The target is a metal dependent phosphohydrolase.

Target sequence: MRNNILAVNVARGPTITLASGRVFDFLDPHRSDFTIDDVAHGLAHICRYAGQCRDFYSVAEHSLLVSDVTAEYPYEALLHDAAEAFIGDVTRPLKQLLPEYKAIEANVEDAIAKRFGLSSGYRDAVKVADLSVLAAEQAQVMAPGTDSWAKEAGVIPADVTIRHLSPRAARREFLQRFEALRPR

Starting binder: GAQELLDRLEELITGEFTFAAFDESVEILRQLSEKIESGELDEGDPRAQRIIKRAKDTVTEFAYNNLN

Structure prediction before any mutation:
Amino acid sequence: MRNNILAVNVARGPTITLASGRVFDFLDPHRSDFTIDDVAHGLAHICRYAGQCRDFYSVAEHSLLVSDVTAEYPYEALLHDAAEAFIGDVTRPLKQLLPEYKAIEANVEDAIAKRFGLSSGYRDAVKVADLSVLAAEQAQVMAPGTDSWAKEAGVIPADVTIRHLSPRAARREFLQRFEALRPR
Amino acid sequence: GAQELLDRLEELITGEFTFAAFDESVEILRQLSEKIESGELDEGDPRAQRIIKRAKDTVTEFAYNNLN
Repeated sequence: MRNNILAVNVARGPTITLASGRVFDFLDPHRSDFTIDDVAHGLAHICRYAGQCRDFYSVAEHSLLVSDVTAEYPYEALLHDAAEAFIGDVTRPLKQLLPEYKAIEANVEDAIAKRFGLSSGYRDAVKVADLSVLAAEQAQVMAPGTDSWAKEAGVIPADVTIRHLSPRAARREFLQRFEALRPR
Repeated sequence: GAQELLDRLEELITGEFTFAAFDESVEILRQLSEKIESGELDEGDPRAQRIIKRAKDTVTEFAYNNLN
């Protein structure tokens, strides 16, 4: 059955149904009516490192840590991976093979930035925090030696303890942090 | 020696930066740190400072993009 892949996609649309019942459109994320609750739910249920860390470690918990560690832009840091709530946490090496995925991700990131009023220019500052959290994560939740590059590169691991929050706890803390940080 | 390590490191960071180049660069950085601590390599050497700084930046960017 060499079916009409395009026709099948048009009949179902390029969408997913969120846990809230809202519909998310991958090709038109700006017109999707997702909320911060939808973001928090998705991020809290996605394990980082494609699930290859020792125990469950959510993108929501990662986002909390980067927001705590960053010198600037804690609101933007909390939301820097928010697109993953809708498109999954694809590891950076795999993304390099998937230019269409990266294009969809960029559009979703833009929709999130506009929906939640993210400032421009935050990426360099948040990346510094993200690197220090990465080194701490590799030391605590990945195979021994994964973090060996950090010392030699002069990257100081963030002074954090990975708690392995449950999805429910991570979602709750993420939403509390969002409310504390959001622009009024 | 120290100059040979710097030569190799500079070669690695100016070429295609693969996982093999990453692993070797991390090991060379470790060895250069030992040589600075022992006094075999002058920490103030401008060539050493330039190459080591560039290598640390290259290693960090690779780790960010490939180990995350």

All structures and binding effects here are computed estimates that only experiments could confirm.

## Design 1

What do V26I and Y64H do to the starting binder?

Result: The pair is predicted to weaken binding. In the binder's second helix, Ile26 rests against the target's Trp149 and Glu152, as valine does. In the third, His64 still touches target Arg92, Lys127 and Leu131 but lacks tyrosine's hydrogen bond to Asp130, perhaps because it is shorter.

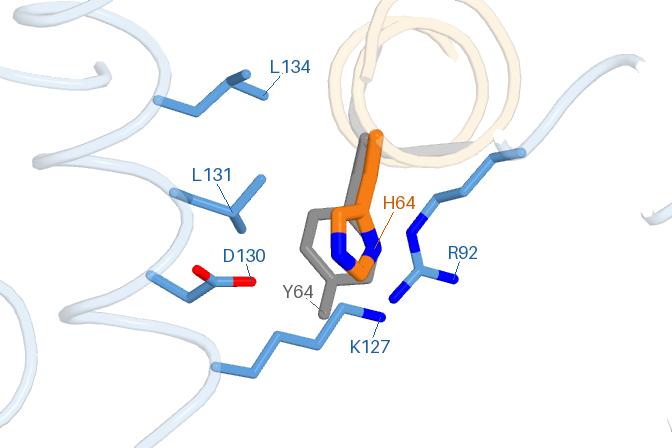
Y64H near target Arg92, Lys127, Asp130 and Leu131, with the old side chain gray, the new one orange and target residues blue. Dashes in these pictures mark polar contacts in a single prediction; the description keeps to bonds found in a majority of the models.

## Design 2

How do T60R and L67V fare?

Result: Together they are predicted to be harmful. In the third helix, Arg60 hydrogen-bonds to the backbone of target Ala153 but loses threonine's contact with Trp149, and its charge may suit the nonpolar Leu131 and Val155 poorly. In the binder's tail, Val67 preserves leucine's backbone hydrogen bond to target Gln138.

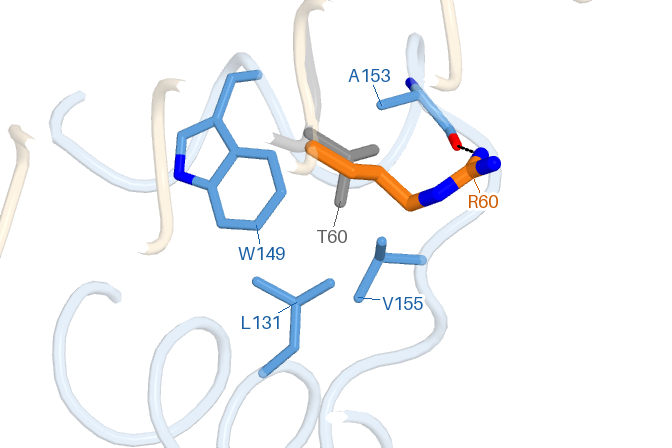
T60R with target Leu131, Trp149, Ala153 and Val155.

## Design 3

What happens with R30T alone?

Result: It is expected to reduce affinity. Arg30, in the second helix, lies against the target's Glu152, whereas threonine has no reliably modelled placement. A long, positive side chain probably suits this acidic neighbor better.

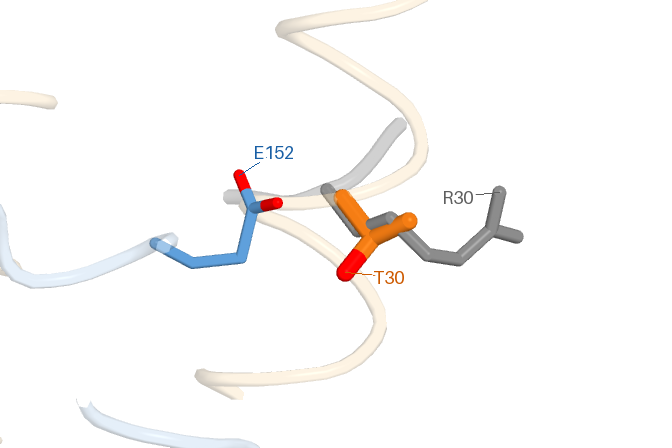
R30T beside target Glu152.

## Design 4

What about R30N with L67Y?

Result: This combination is predicted to be damaging. Asn30 still touches target Glu152 and forms a backbone hydrogen bond with it, but carries no charge. Tyr67 trades leucine's backbone hydrogen bond for packing against target Gln138 and Trp149. Binder Tyr64 also loses hold of Asp130, so the cause is uncertain.

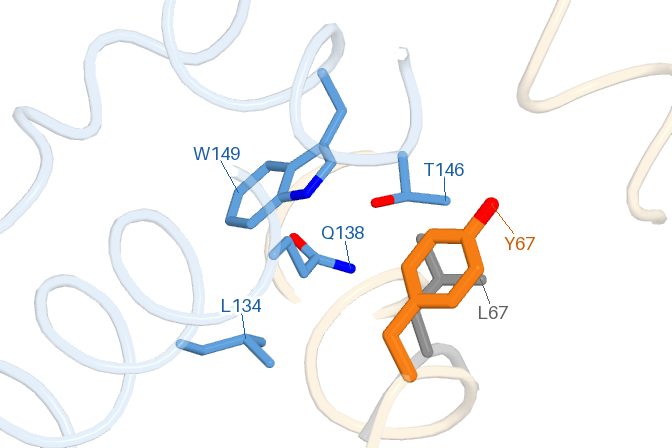
L67Y with target Leu134, Gln138 and Trp149.

## Design 5

What does N68Q do at the end of the tail?

Result: It is predicted to strengthen binding, and this becomes the best design so far. Asn68 hydrogen-bonds to target Arg48 and the Arg92 backbone and touches Leu134, while the longer Gln68 settles against Tyr49 instead. That exchange does not obviously explain the gain.

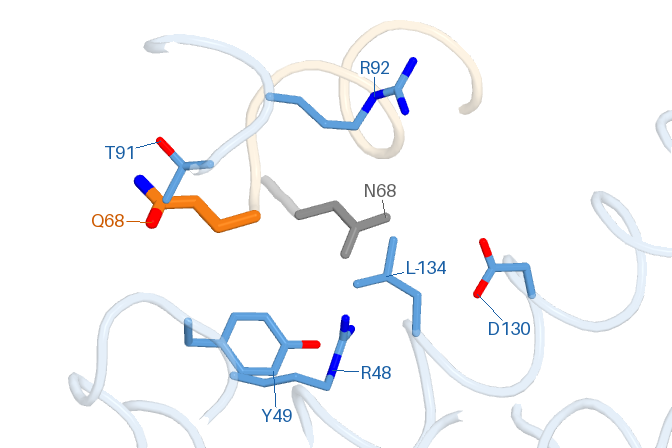
N68Q with target Arg48, Tyr49, Arg92 and Leu134.

## Design 6

With Gln68 in place, how do F22M and N65Y perform?

Result: They are predicted to be harmful. In the second helix, Met22 meets target Trp149 as phenylalanine does, though without an aromatic ring. In the third, Tyr65 only grazes the target, giving up asparagine's hydrogen bond to Arg92. Binder Thr60 also loses contact with Trp149.

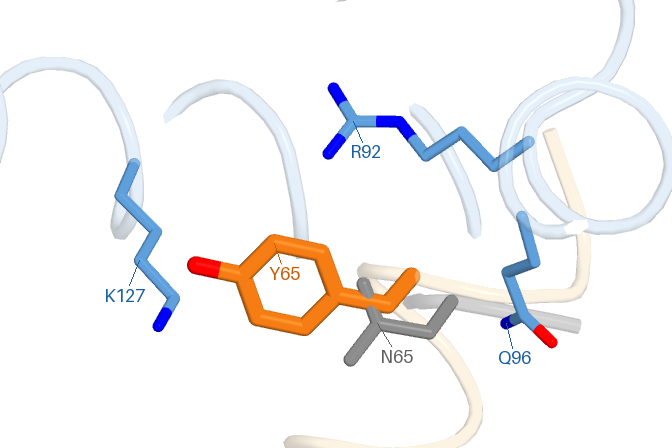
N65Y near target Arg92, Gln96 and Lys127.

## Design 7

What is the effect of N66I, at the end of the third helix?

Result: The prediction is weaker binding. Ile66 packs against target Pro93, which asparagine only brushes, and binder Lys56 gains contact with Glu152. These additions do not account for the decline.

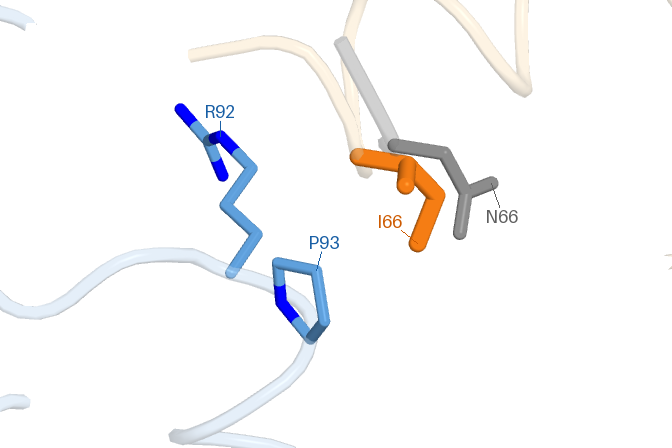
N66I beside target Arg92 and Pro93.

## Design 8

How does the binder respond to L29E, A63V and N65D?

Result: The trio is predicted to be highly damaging. None of the new residues can be placed with confidence. Previously, Leu29 touches target Glu152, Ala63 sits against Trp149 and Asn65 hydrogen-bonds to Arg92. An acid at 29 could repel Glu152, and valine could crowd Trp149, but neither effect is isolated.

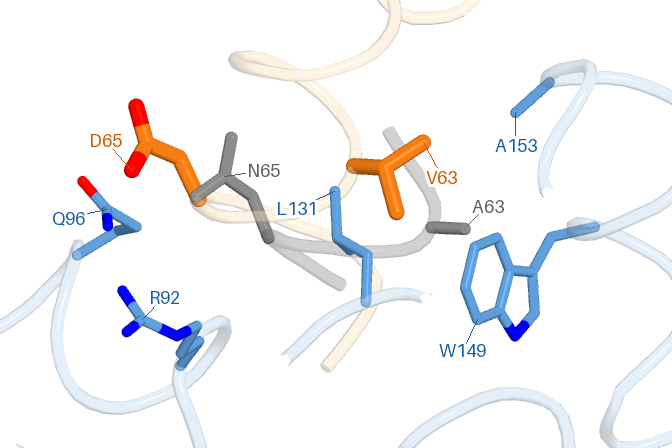
N65D and A63V with target Arg92, Gln96 and Trp149.

## Design 9

What comes of E61D with L67D?

Result: Affinity is expected to fall. In the third helix, Glu61 forms a salt bridge with target Lys127, which the shorter Asp61 scarcely reaches. Asp67 loses the backbone hydrogen bond to target Gln138 and makes only glancing contacts. Either loss could matter.

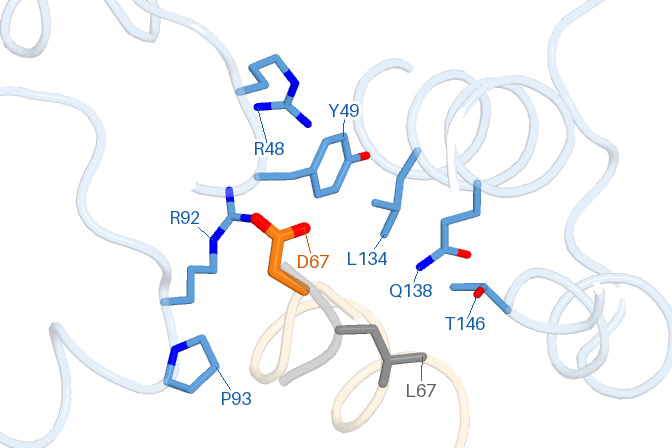
L67D near target Arg48, Tyr49, Arg92, Leu134 and Gln138.

## Design 10

What does Y64W change?

Result: It is predicted to be tolerated, with about the same binding, and Tyr64 stays. Both residues form a backbone hydrogen bond with target Arg92 and pack against Arg92, Lys127 and Leu131. Tryptophan also touches Asp130, to no evident benefit. Either large ring seems to fit.

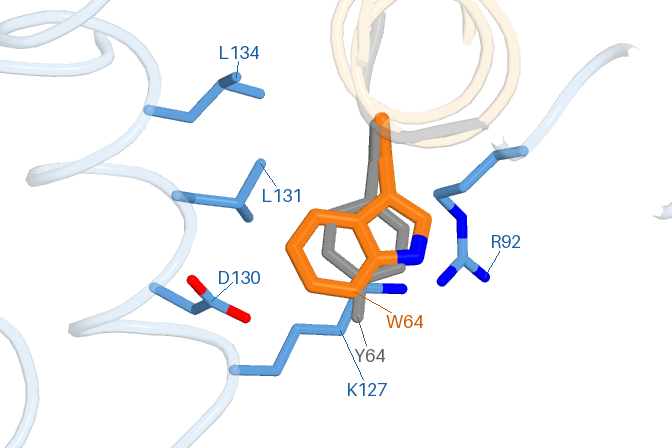
Y64W with target Arg92, Lys127, Asp130 and Leu131.

## Design 11

How do E61M, A63L and N66R work out?

Result: They are predicted to weaken binding sharply, and their placement is uncertain. Met61 cannot form glutamate's salt bridge with target Lys127, Leu63 adds bulk where alanine meets Trp149, and Arg66 replaces an asparagine that skims Pro93. Crowding at 63 would fit the earlier valine result, but remains an inference.

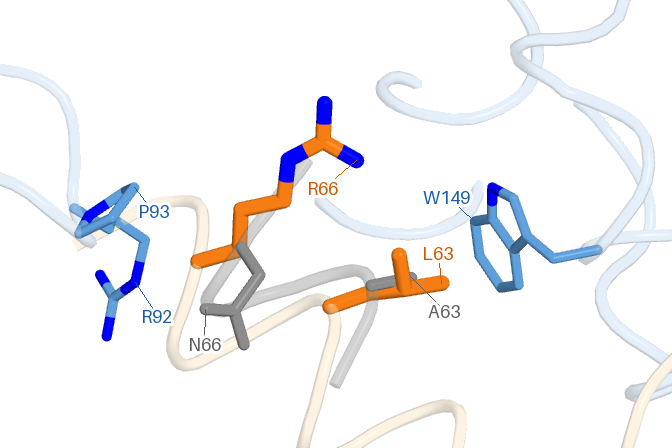
A63L and N66R laid onto the earlier design's pose, with target Arg92, Pro93 and Trp149.

## Design 12

What follows from N65E and L67F?

Result: The pair is expected to enhance affinity, and both mutations join the best design so far. Glu65 replaces a hydrogen bond to target Arg92 with a salt bridge. Phe67 exchanges leucine's backbone hydrogen bond for packing against target Leu134, Gln138 and Trp149. Charge pairing and nonpolar burial may both contribute.

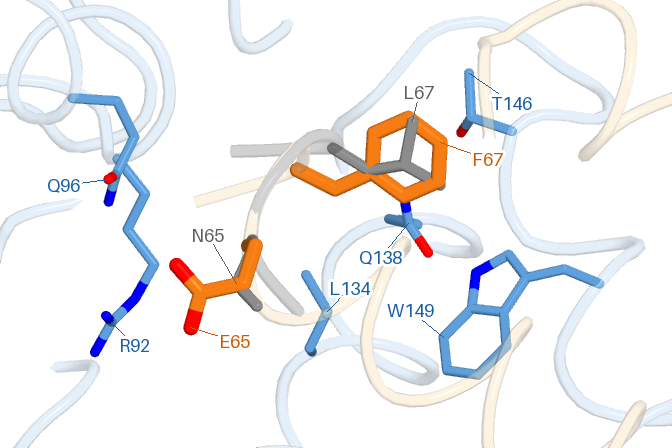
L67F and N65E with target Arg92, Leu134, Gln138 and Trp149.

## Design 13

What do F19H, S33R and T60I do on that background?

Result: The set is predicted to be advantageous, and all three carry forward. In the second helix, neither residue at 19 touches the target steadily. Ser33 hardly reaches target Glu152, but Arg33 forms a salt bridge with it, despite the like charge of Lys151 nearby. Ile60 extends threonine's Leu131 contact to Ala153 and Val155, plausibly suiting this nonpolar patch. Binder Tyr64 also regains a backbone hydrogen bond with Arg92. No single mutation can take the credit.

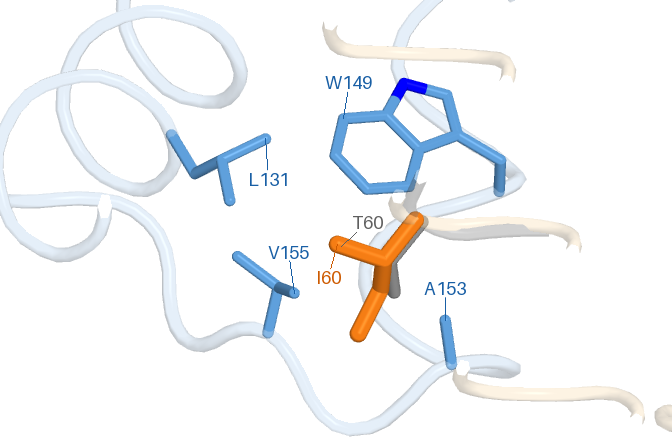
T60I with target Leu131, Trp149, Ala153 and Val155.

## Design 14

How do R30N, I60M and E65D compare with the best design so far?

Result: They are expected to reduce affinity greatly. Asn30 again forms a backbone hydrogen bond with target Glu152 while giving up arginine's charge. Met60 keeps target Leu131 and Val155 but loses Ala153. Asp65 loses the Arg92 salt bridge, suggesting that reach matters as well as charge.

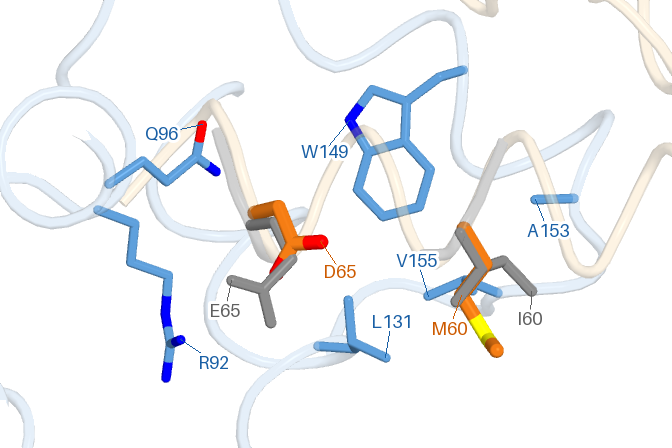
I60M and E65D with target Arg92, Leu131, Ala153 and Val155.

## Design 15

What happens with V26I, L29D and E65L?

Result: This set is predicted to be very harmful, and the model cannot position the new residues reliably. Ile26 enlarges a valine that touches target Trp149 and Glu152, Asp29 puts an acid where leucine meets Glu152, and Leu65 cannot form a salt bridge with Arg92. The charge changes are plausible causes.

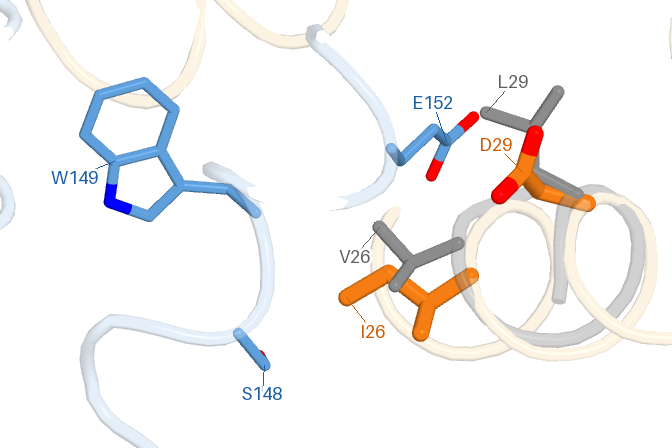
V26I and L29D near target Ser148, Trp149 and Glu152.

## The final design

Design 13 is the best overall, combining F19H, S33R, T60I, N65E, L67F and N68Q. It is predicted to bind far better than the starting binder, with a confidently modelled interface.

Final sequence: GAQELLDRLEELITGEFTHAAFDESVEILRQLREKIESGELDEGDPRAQRIIKRAKDTVIEFAYENFQ

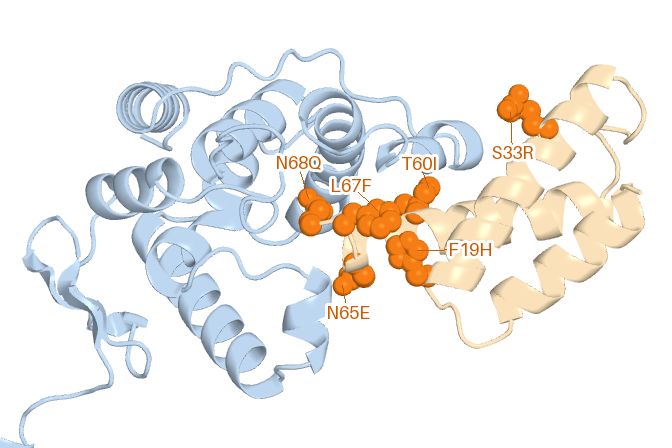
The whole final complex, with the target pale blue, the binder pale orange and side chains that differ from the start as orange spheres.

## What this target wants

The predictions favor nonpolar cover for the target's Trp149, supplied by binder Phe22, Val26, Val59, Ala63 and Phe67. Branched Ile60 fits against target Leu131, Ala153 and Val155, and tyrosine or tryptophan at 64 lies against Arg92, Lys127 and Leu131.

They also favor long, complementary charges: binder Arg30 and Arg33 by target Glu152, and Glu65 by Arg92. In the final model, Gln68 touches target Arg92 and Leu134 and shares a backbone hydrogen bond with Arg92.

The predictions argue against threonine at 30 and isoleucine at 66, each tested alone. With less certainty, since these come in combinations, they disfavor acids at 29, extra bulk at 63, arginine or methionine at 60, and shortening the glutamates at 61 and 65.